Scientist: The target is a DUF2007 domain-containing protein from Bacteroidota: MDVENFVTIRSYKDRVQGEVMLAALHNAGIKTFLRDDGNNVLPFENELVIMVHESDVDAALELLEKEEDL

The starting antibody Fv, numbered sequentially along each chain, is: VH: QVQLVQSGAEVKKPGASVKVSCKASGYTFTDSEMHWVRQAPGQGLEWVGWIRPSNGATFYAQKFRGRVTMTRDTSISTAYMELSRLRSDDTAVYYCARENGDYGPNTLDYWGRGTLVTVSS VL: QAVLTQPPSVSGAPGQRVTISCTGSSSNIGGGSDVHWYQQLPGTAPKLLIYGNNQRPSGVPDRFSGSKSGTSASLAITGLQAEDEADYYCQSDDLITGRAVFGGGTQLTVL

This is the structural model for those sequences.
Amino acid sequence: MDVENFVTIRSYKDRVQGEVMLAALHNAGIKTFLRDDGNNVLPFENELVIMVHESDVDAALELLEKEEDL
Amino acid sequence: QVQLVQSGAEVKKPGASVKVSCKASGYTFTDSEMHWVRQAPGQGLEWVGWIRPSNGATFYAQKFRGRVTMTRDTSISTAYMELSRLRSDDTAVYYCARENGDYGPNTLDYWGRGTLVTVSS
Amino acid sequence: QAVLTQPPSVSGAPGQRVTISCTGSSSNIGGGSDVHWYQQLPGTAPKLLIYGNNQRPSGVPDRFSGSKSGTSASLAITGLQAEDEADYYCQSDDLITGRAVFGGGTQLTVL
């Protein structure tokens, strides 16, 4: 309920990369929250999962694609 | 100059609803979220939620979900907060505050003067 | 109860330095969320004092400064003046839920 209209845009296996990307989104004023996936599953489920409001998806993806090229 | 002009004080009975307005001027209303923050007498600041004027999207603190509704009218640059099923502990000053996304998400750079809502007990 | 913990009150004499702490957790300040500070003079609305941990908006004197380390943030006021007597609130974001969270506020008294 509280997360209505927030959608997953990216998952990062490298936590450091994920934190850098999260900071980039925040510097652009994009609201985010992190999906807590629980860890009853194998290590590939330890990814940093970033969610944004659906109206921010295009701006967020564009920004993250530029940052990932660095 | 950025200004946020709020509606006047309200006195309500328990069980009623109140709708507070916040008219913005001095900036493009649809470019910034509008937050609502309340302060009970002698107490601290309590975040209620925000509305995105460009599309009407809202996000509320869990405590207020189900009782608060935020709306806006972009033709008159005005945001509204309606709180229903009022209780005496809803007595507070209700502020609107503009977000400046250049300073980061949820950063509130201009505030209205507040609207006192008194719920008689 | 407030998500961010501040001391309820602090005091200092004119000309002195005071600090106000704001302690969170790994889900907000400790996870990298920025901290903002607001000043509320008696009978007035809050005013943005510090944003982005340590940045001052135009018009805020440089005797106000902010810092962040670990799960905590601090507001420092040097050269304390009588007009600094106010309530001070920290704010951050909960990284898990995306919600703004405030500290409980600190009443500064200038003696």

Where do they meet?

Colleague: The heavy chain covers target Phe6, His26, Lys31, His53, Ser55 and Asp56, while light-chain Leu95 pairs backbones with target Leu34. All structures and binding effects here are a model's predictions, not measurements.

Scientist: What do heavy-chain G101V+P105I do?

Colleague: In CDR-H3, Gly101 grazes target Ala28 and Gly29; Pro105 contacts target His26 and Lys31. The pair is expected to enhance affinity greatly and becomes the running best. Val101 rests on Gly29, and Ile105 on His26 and Gly29. Branched hydrophobic groups probably cover the surface glycine leaves open.

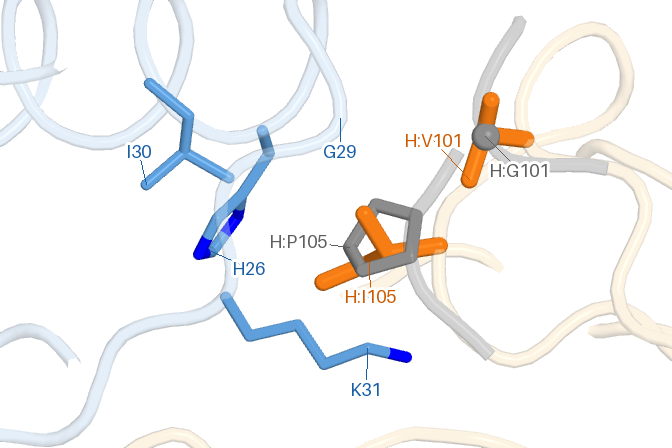
Heavy-chain G101V+P105I, old side chains gray and new orange, with target His26, Gly29 and Lys31 in blue. Each close-up shows one of several predicted models, with close polar atoms joined by dashes; the text goes by what most predictions agree on, which may be fewer bonds.

Scientist: And light-chain I96W+R99G?

Colleague: In CDR-L3, Ile96 pairs backbones with target Leu34 and touches Asp36; Arg99 now lacks a stable partner. This variant scores above the running best and replaces it. Trp96 spans target Leu34, Arg35, Asp36 and Leu48, Gly99 stays unengaged, and heavy-chain Ile105 gains target Lys31. The broad indole plausibly buries more surface, though neither mutation is isolated.

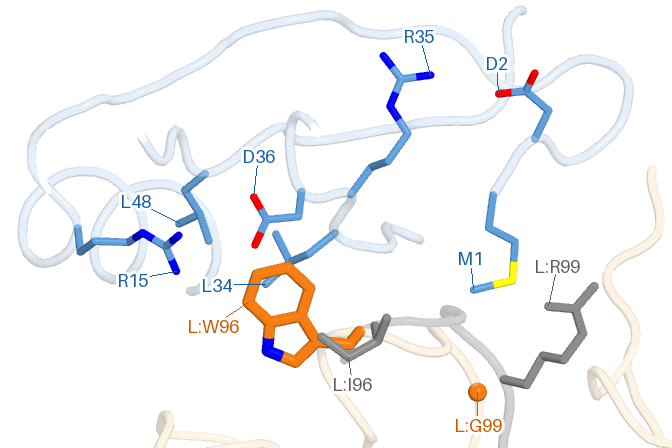
Light-chain I96W+R99G with target Asp2, Leu34, Arg35, Asp36 and Leu48.

Scientist: What about heavy-chain I105P + light-chain G98S?

Colleague: Ile105 covers target His26, Gly29 and Lys31; Gly98 skims target Thr32 and Phe33. These mutations are predicted to weaken binding sharply. Ser98 hydrogen-bonds to Thr32, but Pro105 keeps only His26, and light-chain Leu95 loses its backbone bond. Those losses apparently outweigh the gains.

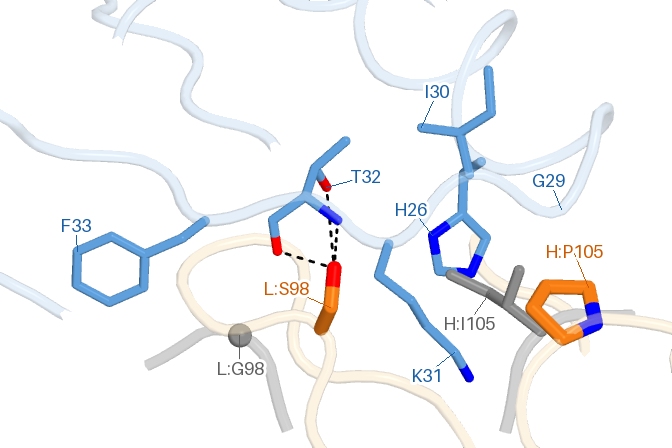
Heavy-chain I105P + light-chain G98S with target His26, Lys31 and Thr32.

Scientist: Heavy-chain F59L+N106Y?

Colleague: Phe59 in CDR-H2 touches target Val3, Phe6 and Phe33; Asn106 in CDR-H3 hydrogen-bonds to target Lys31. The pair is predicted to be tolerated, leaving the running best unchanged. Leu59 loses Phe6, while Tyr106 lies against Lys31. A salt bridge from heavy-chain Glu33 to that lysine may compensate.

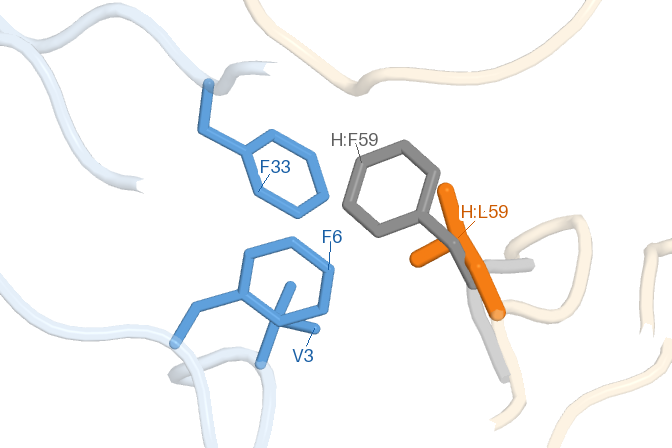
Heavy-chain F59L with target Val3, Phe6 and Phe33.

Scientist: How do heavy-chain E99D+V101D fare?

Colleague: Glu99 in CDR-H3 forms a salt bridge with target Lys31, and Val101 contacts target Gly29. The variant scores about level and is not kept. Asp99 preserves the bridge; Asp101 hardly reaches Gly29, suggesting valine is dispensable there.

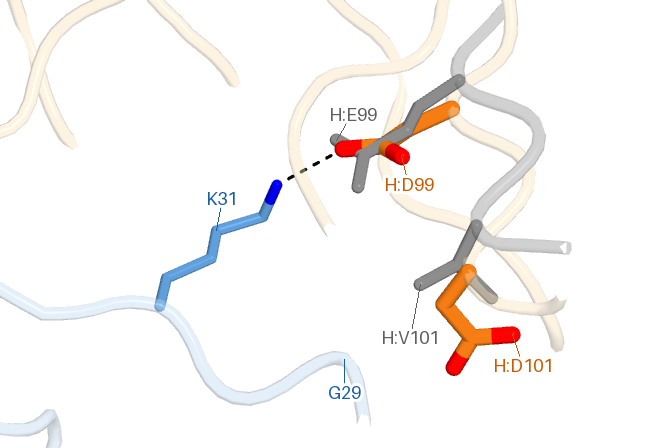
Heavy-chain E99D+V101D with target Gly29 and Lys31.

Scientist: And heavy-chain N55Y+E99D?

Colleague: Asn55 in CDR-H2 hydrogen-bonds to target Ser55; Glu99 pairs with target Lys31. This is expected to reduce affinity. Asp99 again holds the bridge, but Tyr55 merely leans on Ser55, so the missing hydrogen bond is the likelier cause.

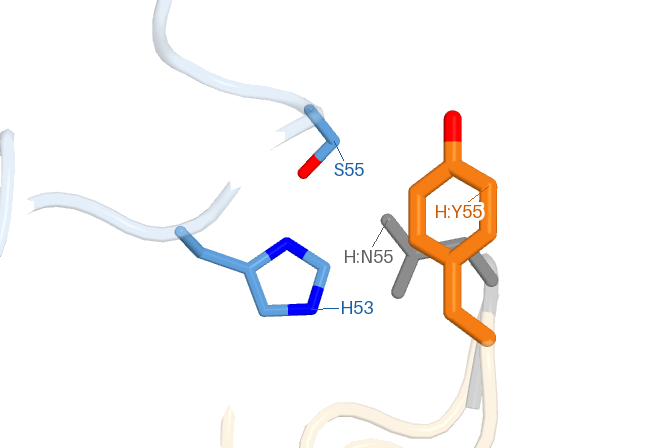
Heavy-chain N55Y with target His53 and Ser55.

Scientist: Heavy-chain E33T+E99A?

Colleague: Glu33 in CDR-H1 brushes target Lys31, Glu99's partner. Replacing both is predicted to be very damaging. No reliable binding arrangement emerges, perhaps because the lysine loses both neighbouring negative charges.

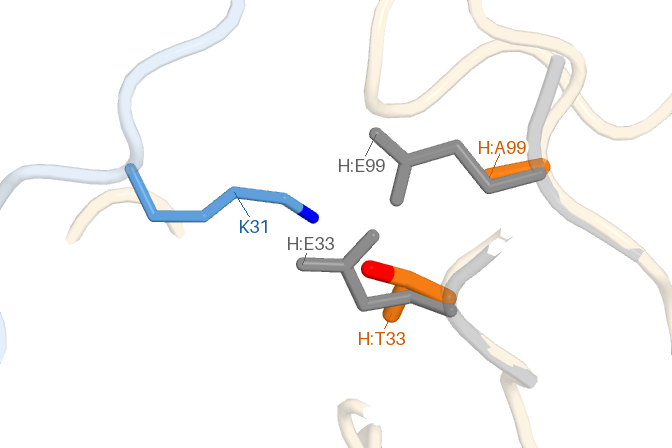
Heavy-chain E33T+E99A overlaid on the earlier pose, with target Lys31.

Scientist: What happens with heavy-chain V101L+N106R?

Colleague: Val101 sits on target Gly29, and Asn106 bonds to target Lys31. The variant scores far below the running best. Leu101 has no lasting contact, Arg106 puts positive charge beside Lys31, and some light-chain packing is lost. Since tyrosine is accommodated at 106, repulsion seems likelier than bulk.

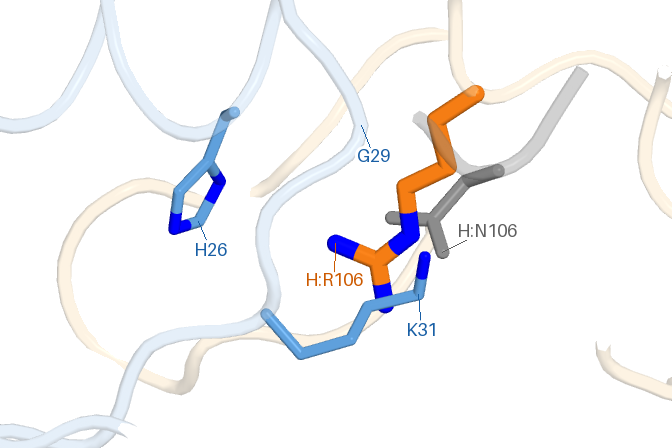
Heavy-chain N106R, the old binder overlaid on the new pose, with target His26, Gly29 and Lys31.

Scientist: Light-chain L95Y+W96Y?

Colleague: Leu95 touches target Leu22 and Leu34; Trp96 covers target Leu34 through Asp36, plus Leu48. The tyrosines are predicted to weaken binding. Tyr95 keeps the backbone bond but trades Leu22 for target His26, and Tyr96 retains only Leu34. Reduced hydrophobic coverage may be responsible.

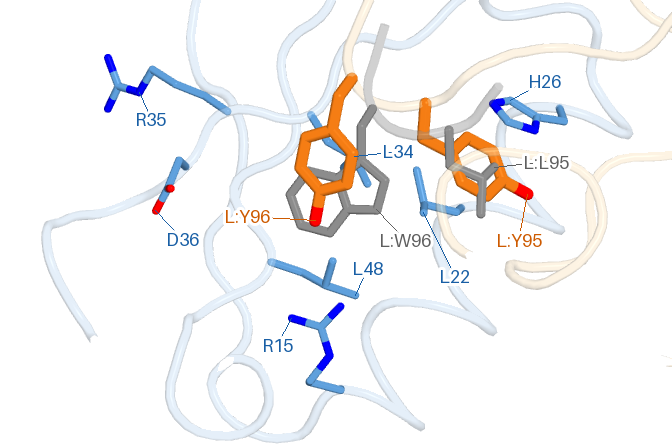
Light-chain L95Y+W96Y with target Leu22, His26, Leu34 and Leu48.

Scientist: And heavy-chain R52S + light-chain T97E?

Colleague: Arg52 in CDR-H2 hydrogen-bonds to target Ser55 and forms a salt bridge with Asp56; Thr97 grazes target Phe33. The result is inferior by the score. Glu97 remains peripheral, while Ser52 loses both interactions, probably being too short and uncharged.

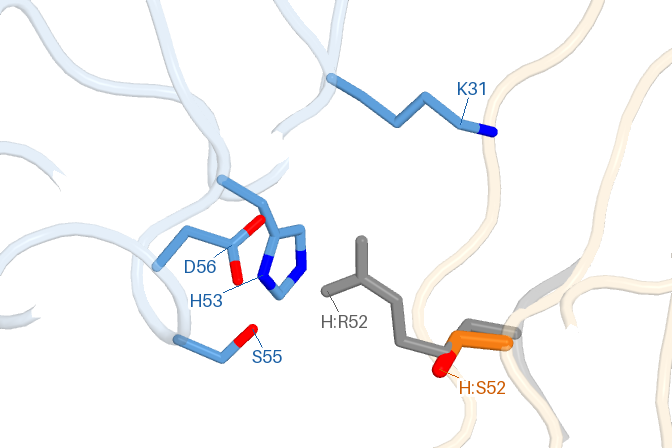
Heavy-chain R52S with target Ser55 and Asp56.

Scientist: Heavy-chain T58S+I105M?

Colleague: Thr58 in CDR-H2 skims target Phe6; Ile105 contacts target His26, Gly29 and Lys31. These are expected to reduce affinity. Ser58 disengages and Met105 misses Gly29, so an unbranched side chain may fit less snugly.

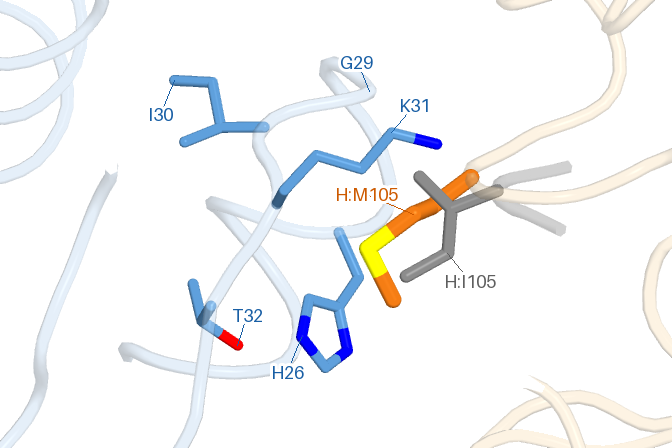
Heavy-chain I105M with target His26, Gly29 and Lys31.

Scientist: What of heavy-chain R52Y+I105P?

Colleague: Arg52 holds target Ser55 and Asp56, and Ile105 the patch around target Gly29. The combination scores far below the running best. Its placement is uncertain, so contacts cannot explain this, though both positions also change in earlier low-scoring variants.

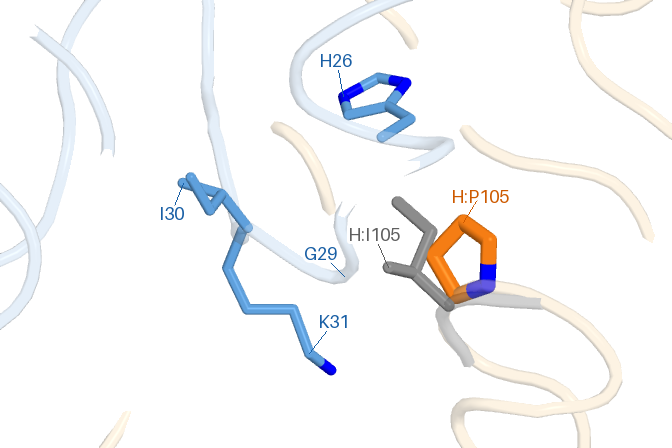
Heavy-chain I105P overlaid on the earlier pose, with target His26, Gly29 and Lys31.

Scientist: Heavy-chain I105D + light-chain G98M?

Colleague: Ile105 fills that same patch; Gly98 lies lightly against target Thr32 and Phe33. The pair is predicted to be severely damaging. No dependable pose results; burying a charge or crowding the glycine's space could contribute.

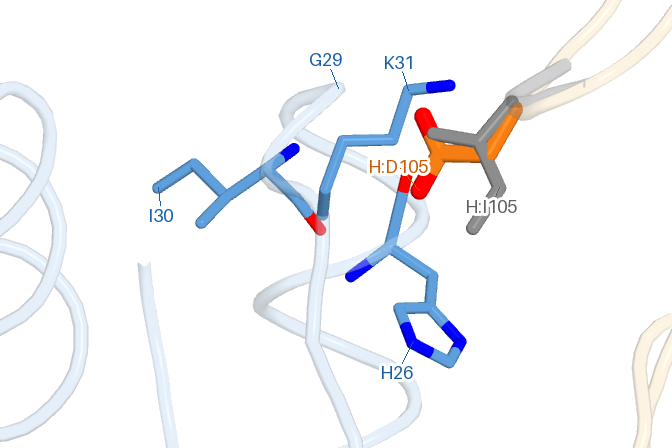
Heavy-chain I105D overlaid on the earlier pose, with target His26, Gly29 and Lys31.

Scientist: And heavy-chain R52Y+I105N?

Colleague: Again, Arg52 meets target Ser55 and Asp56, and Ile105 the target's Gly29 patch. This is expected to reduce affinity greatly. The new contacts are unresolved, but losing both a positive charge and a hydrophobic group is a plausible cause.

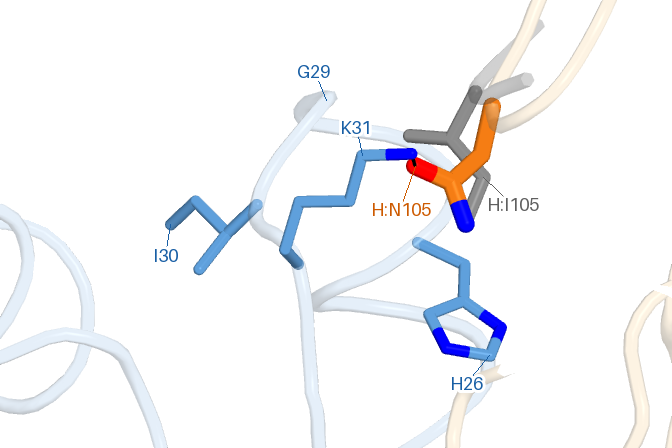
Heavy-chain I105N with target His26, Gly29 and Lys31.

Scientist: Heavy-chain A57P+T58L?

Colleague: Ala57 rests on target His53, and Thr58 brushes target Phe6. The variant scores below the running best. Pro57 keeps His53 and Leu58 reaches target Asp2, but heavy-chain Asn55 loses its hydrogen bond, possibly because the loop is distorted.

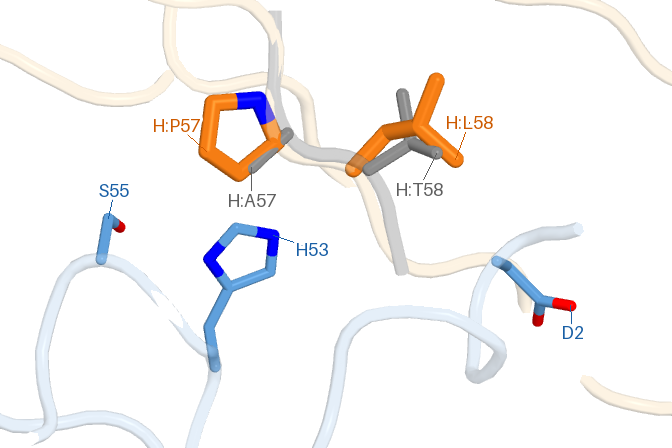
Heavy-chain A57P+T58L with target Asp2, His53 and Ser55.

Scientist: How about heavy-chain E33P+R52K?

Colleague: Glu33 grazes target Lys31; Arg52 engages target Ser55 and Asp56. The mutations are predicted to weaken binding. Pro33 stays marginal, and Lys52 keeps the salt bridge without the hydrogen bond. Charge alone may not replace arginine's forked head, although proline could share the blame.

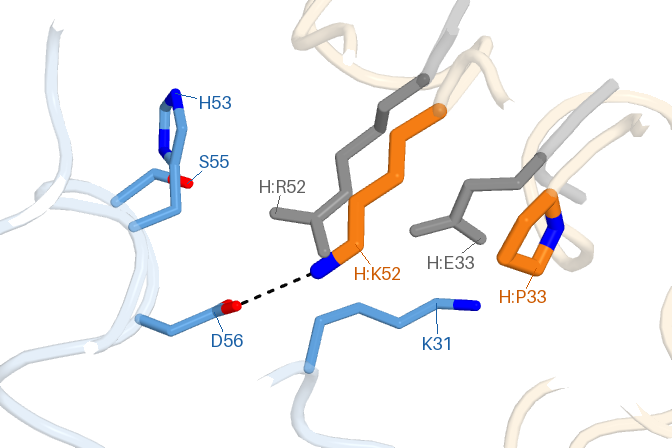
Heavy-chain E33P+R52K with target Lys31, Ser55 and Asp56.

Scientist: And heavy-chain E33Y+R52W?

Colleague: Starting from those same contacts, this variant is inferior by the score. Tyr33 leans on target Lys31, Trp52 finds no stable partner, and the antibody shifts, losing target His53, Ser55 and Asp56. Aromatic bulk seems a poor substitute for the polar bonds.

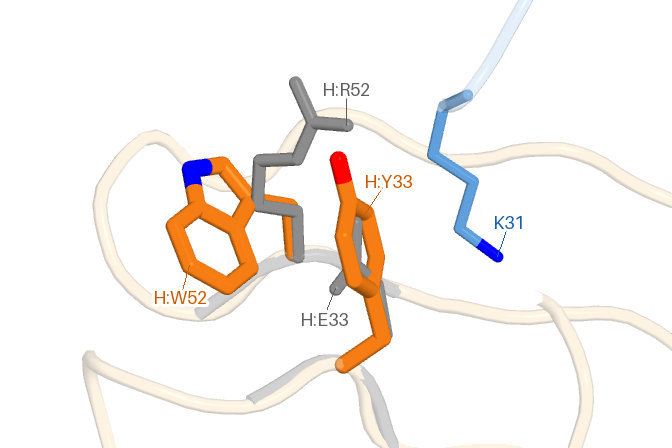
Heavy-chain E33Y+R52W, the old binder overlaid on the new pose, with target Lys31.

Scientist: Heavy-chain W50Q+N55Q?

Colleague: Trp50 in CDR-H2 touches target Phe6 and Lys31; Asn55 bonds to target Ser55. The pair is predicted to be highly damaging. Without a trustworthy pose, lost aromatic packing and altered hydrogen-bond reach remain guesses.

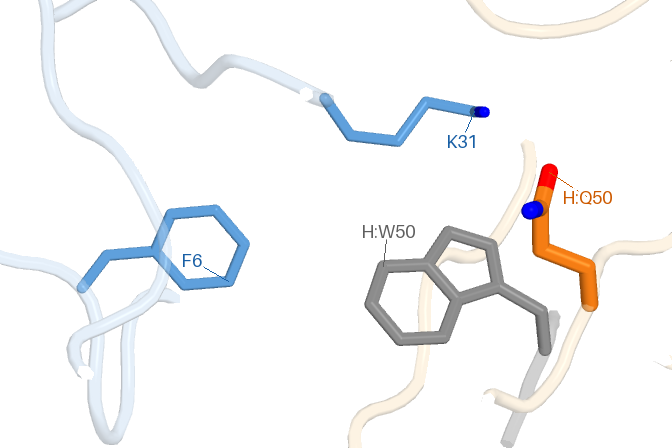
Heavy-chain W50Q with target Phe6 and Lys31.

Scientist: Which design is best overall?

Colleague: Heavy-chain G101V+P105I with light-chain I96W+R99G scores far above the start, with a moderately confident predicted interface: VH: QVQLVQSGAEVKKPGASVKVSCKASGYTFTDSEMHWVRQAPGQGLEWVGWIRPSNGATFYAQKFRGRVTMTRDTSISTAYMELSRLRSDDTAVYYCARENVDYGINTLDYWGRGTLVTVSS VL: QAVLTQPPSVSGAPGQRVTISCTGSSSNIGGGSDVHWYQQLPGTAPKLLIYGNNQRPSGVPDRFSGSKSGTSASLAITGLQAEDEADYYCQSDDLWTGGAVFGGGTQLTVL

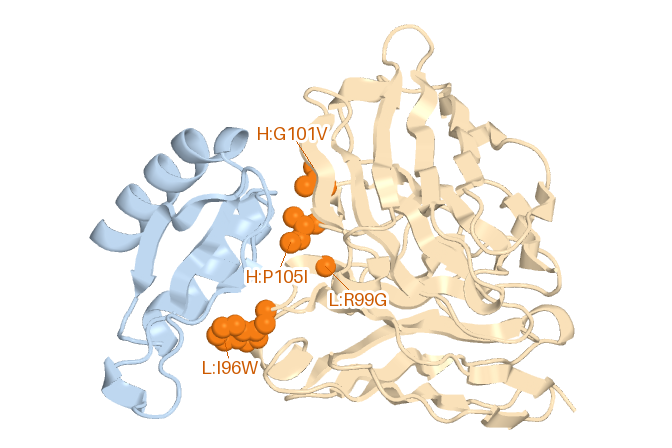
The final complex, target pale blue and binder pale orange, with mutated side chains as orange spheres.

Scientist: So what does this target want?

Colleague: Mutations come in pairs, so individual roles are inferred. The predictions favor a branched hydrophobic residue at heavy-chain 105, over target His26 and Gly29. Around target Lys31, they favor an acid at heavy-chain 99 and aromatic heavy-chain Trp50. Heavy-chain Arg52 and Asn55 suit the polar patch at target Ser55 and Asp56, while light-chain Leu95 and Trp96 supply backbone pairing and broad packing around target Leu34. Heavy-chain 59 and 101 appear more permissive. The predictions argue against positive charge at heavy-chain 106, proline or polar residues at heavy-chain 105, and removing both acids beside target Lys31.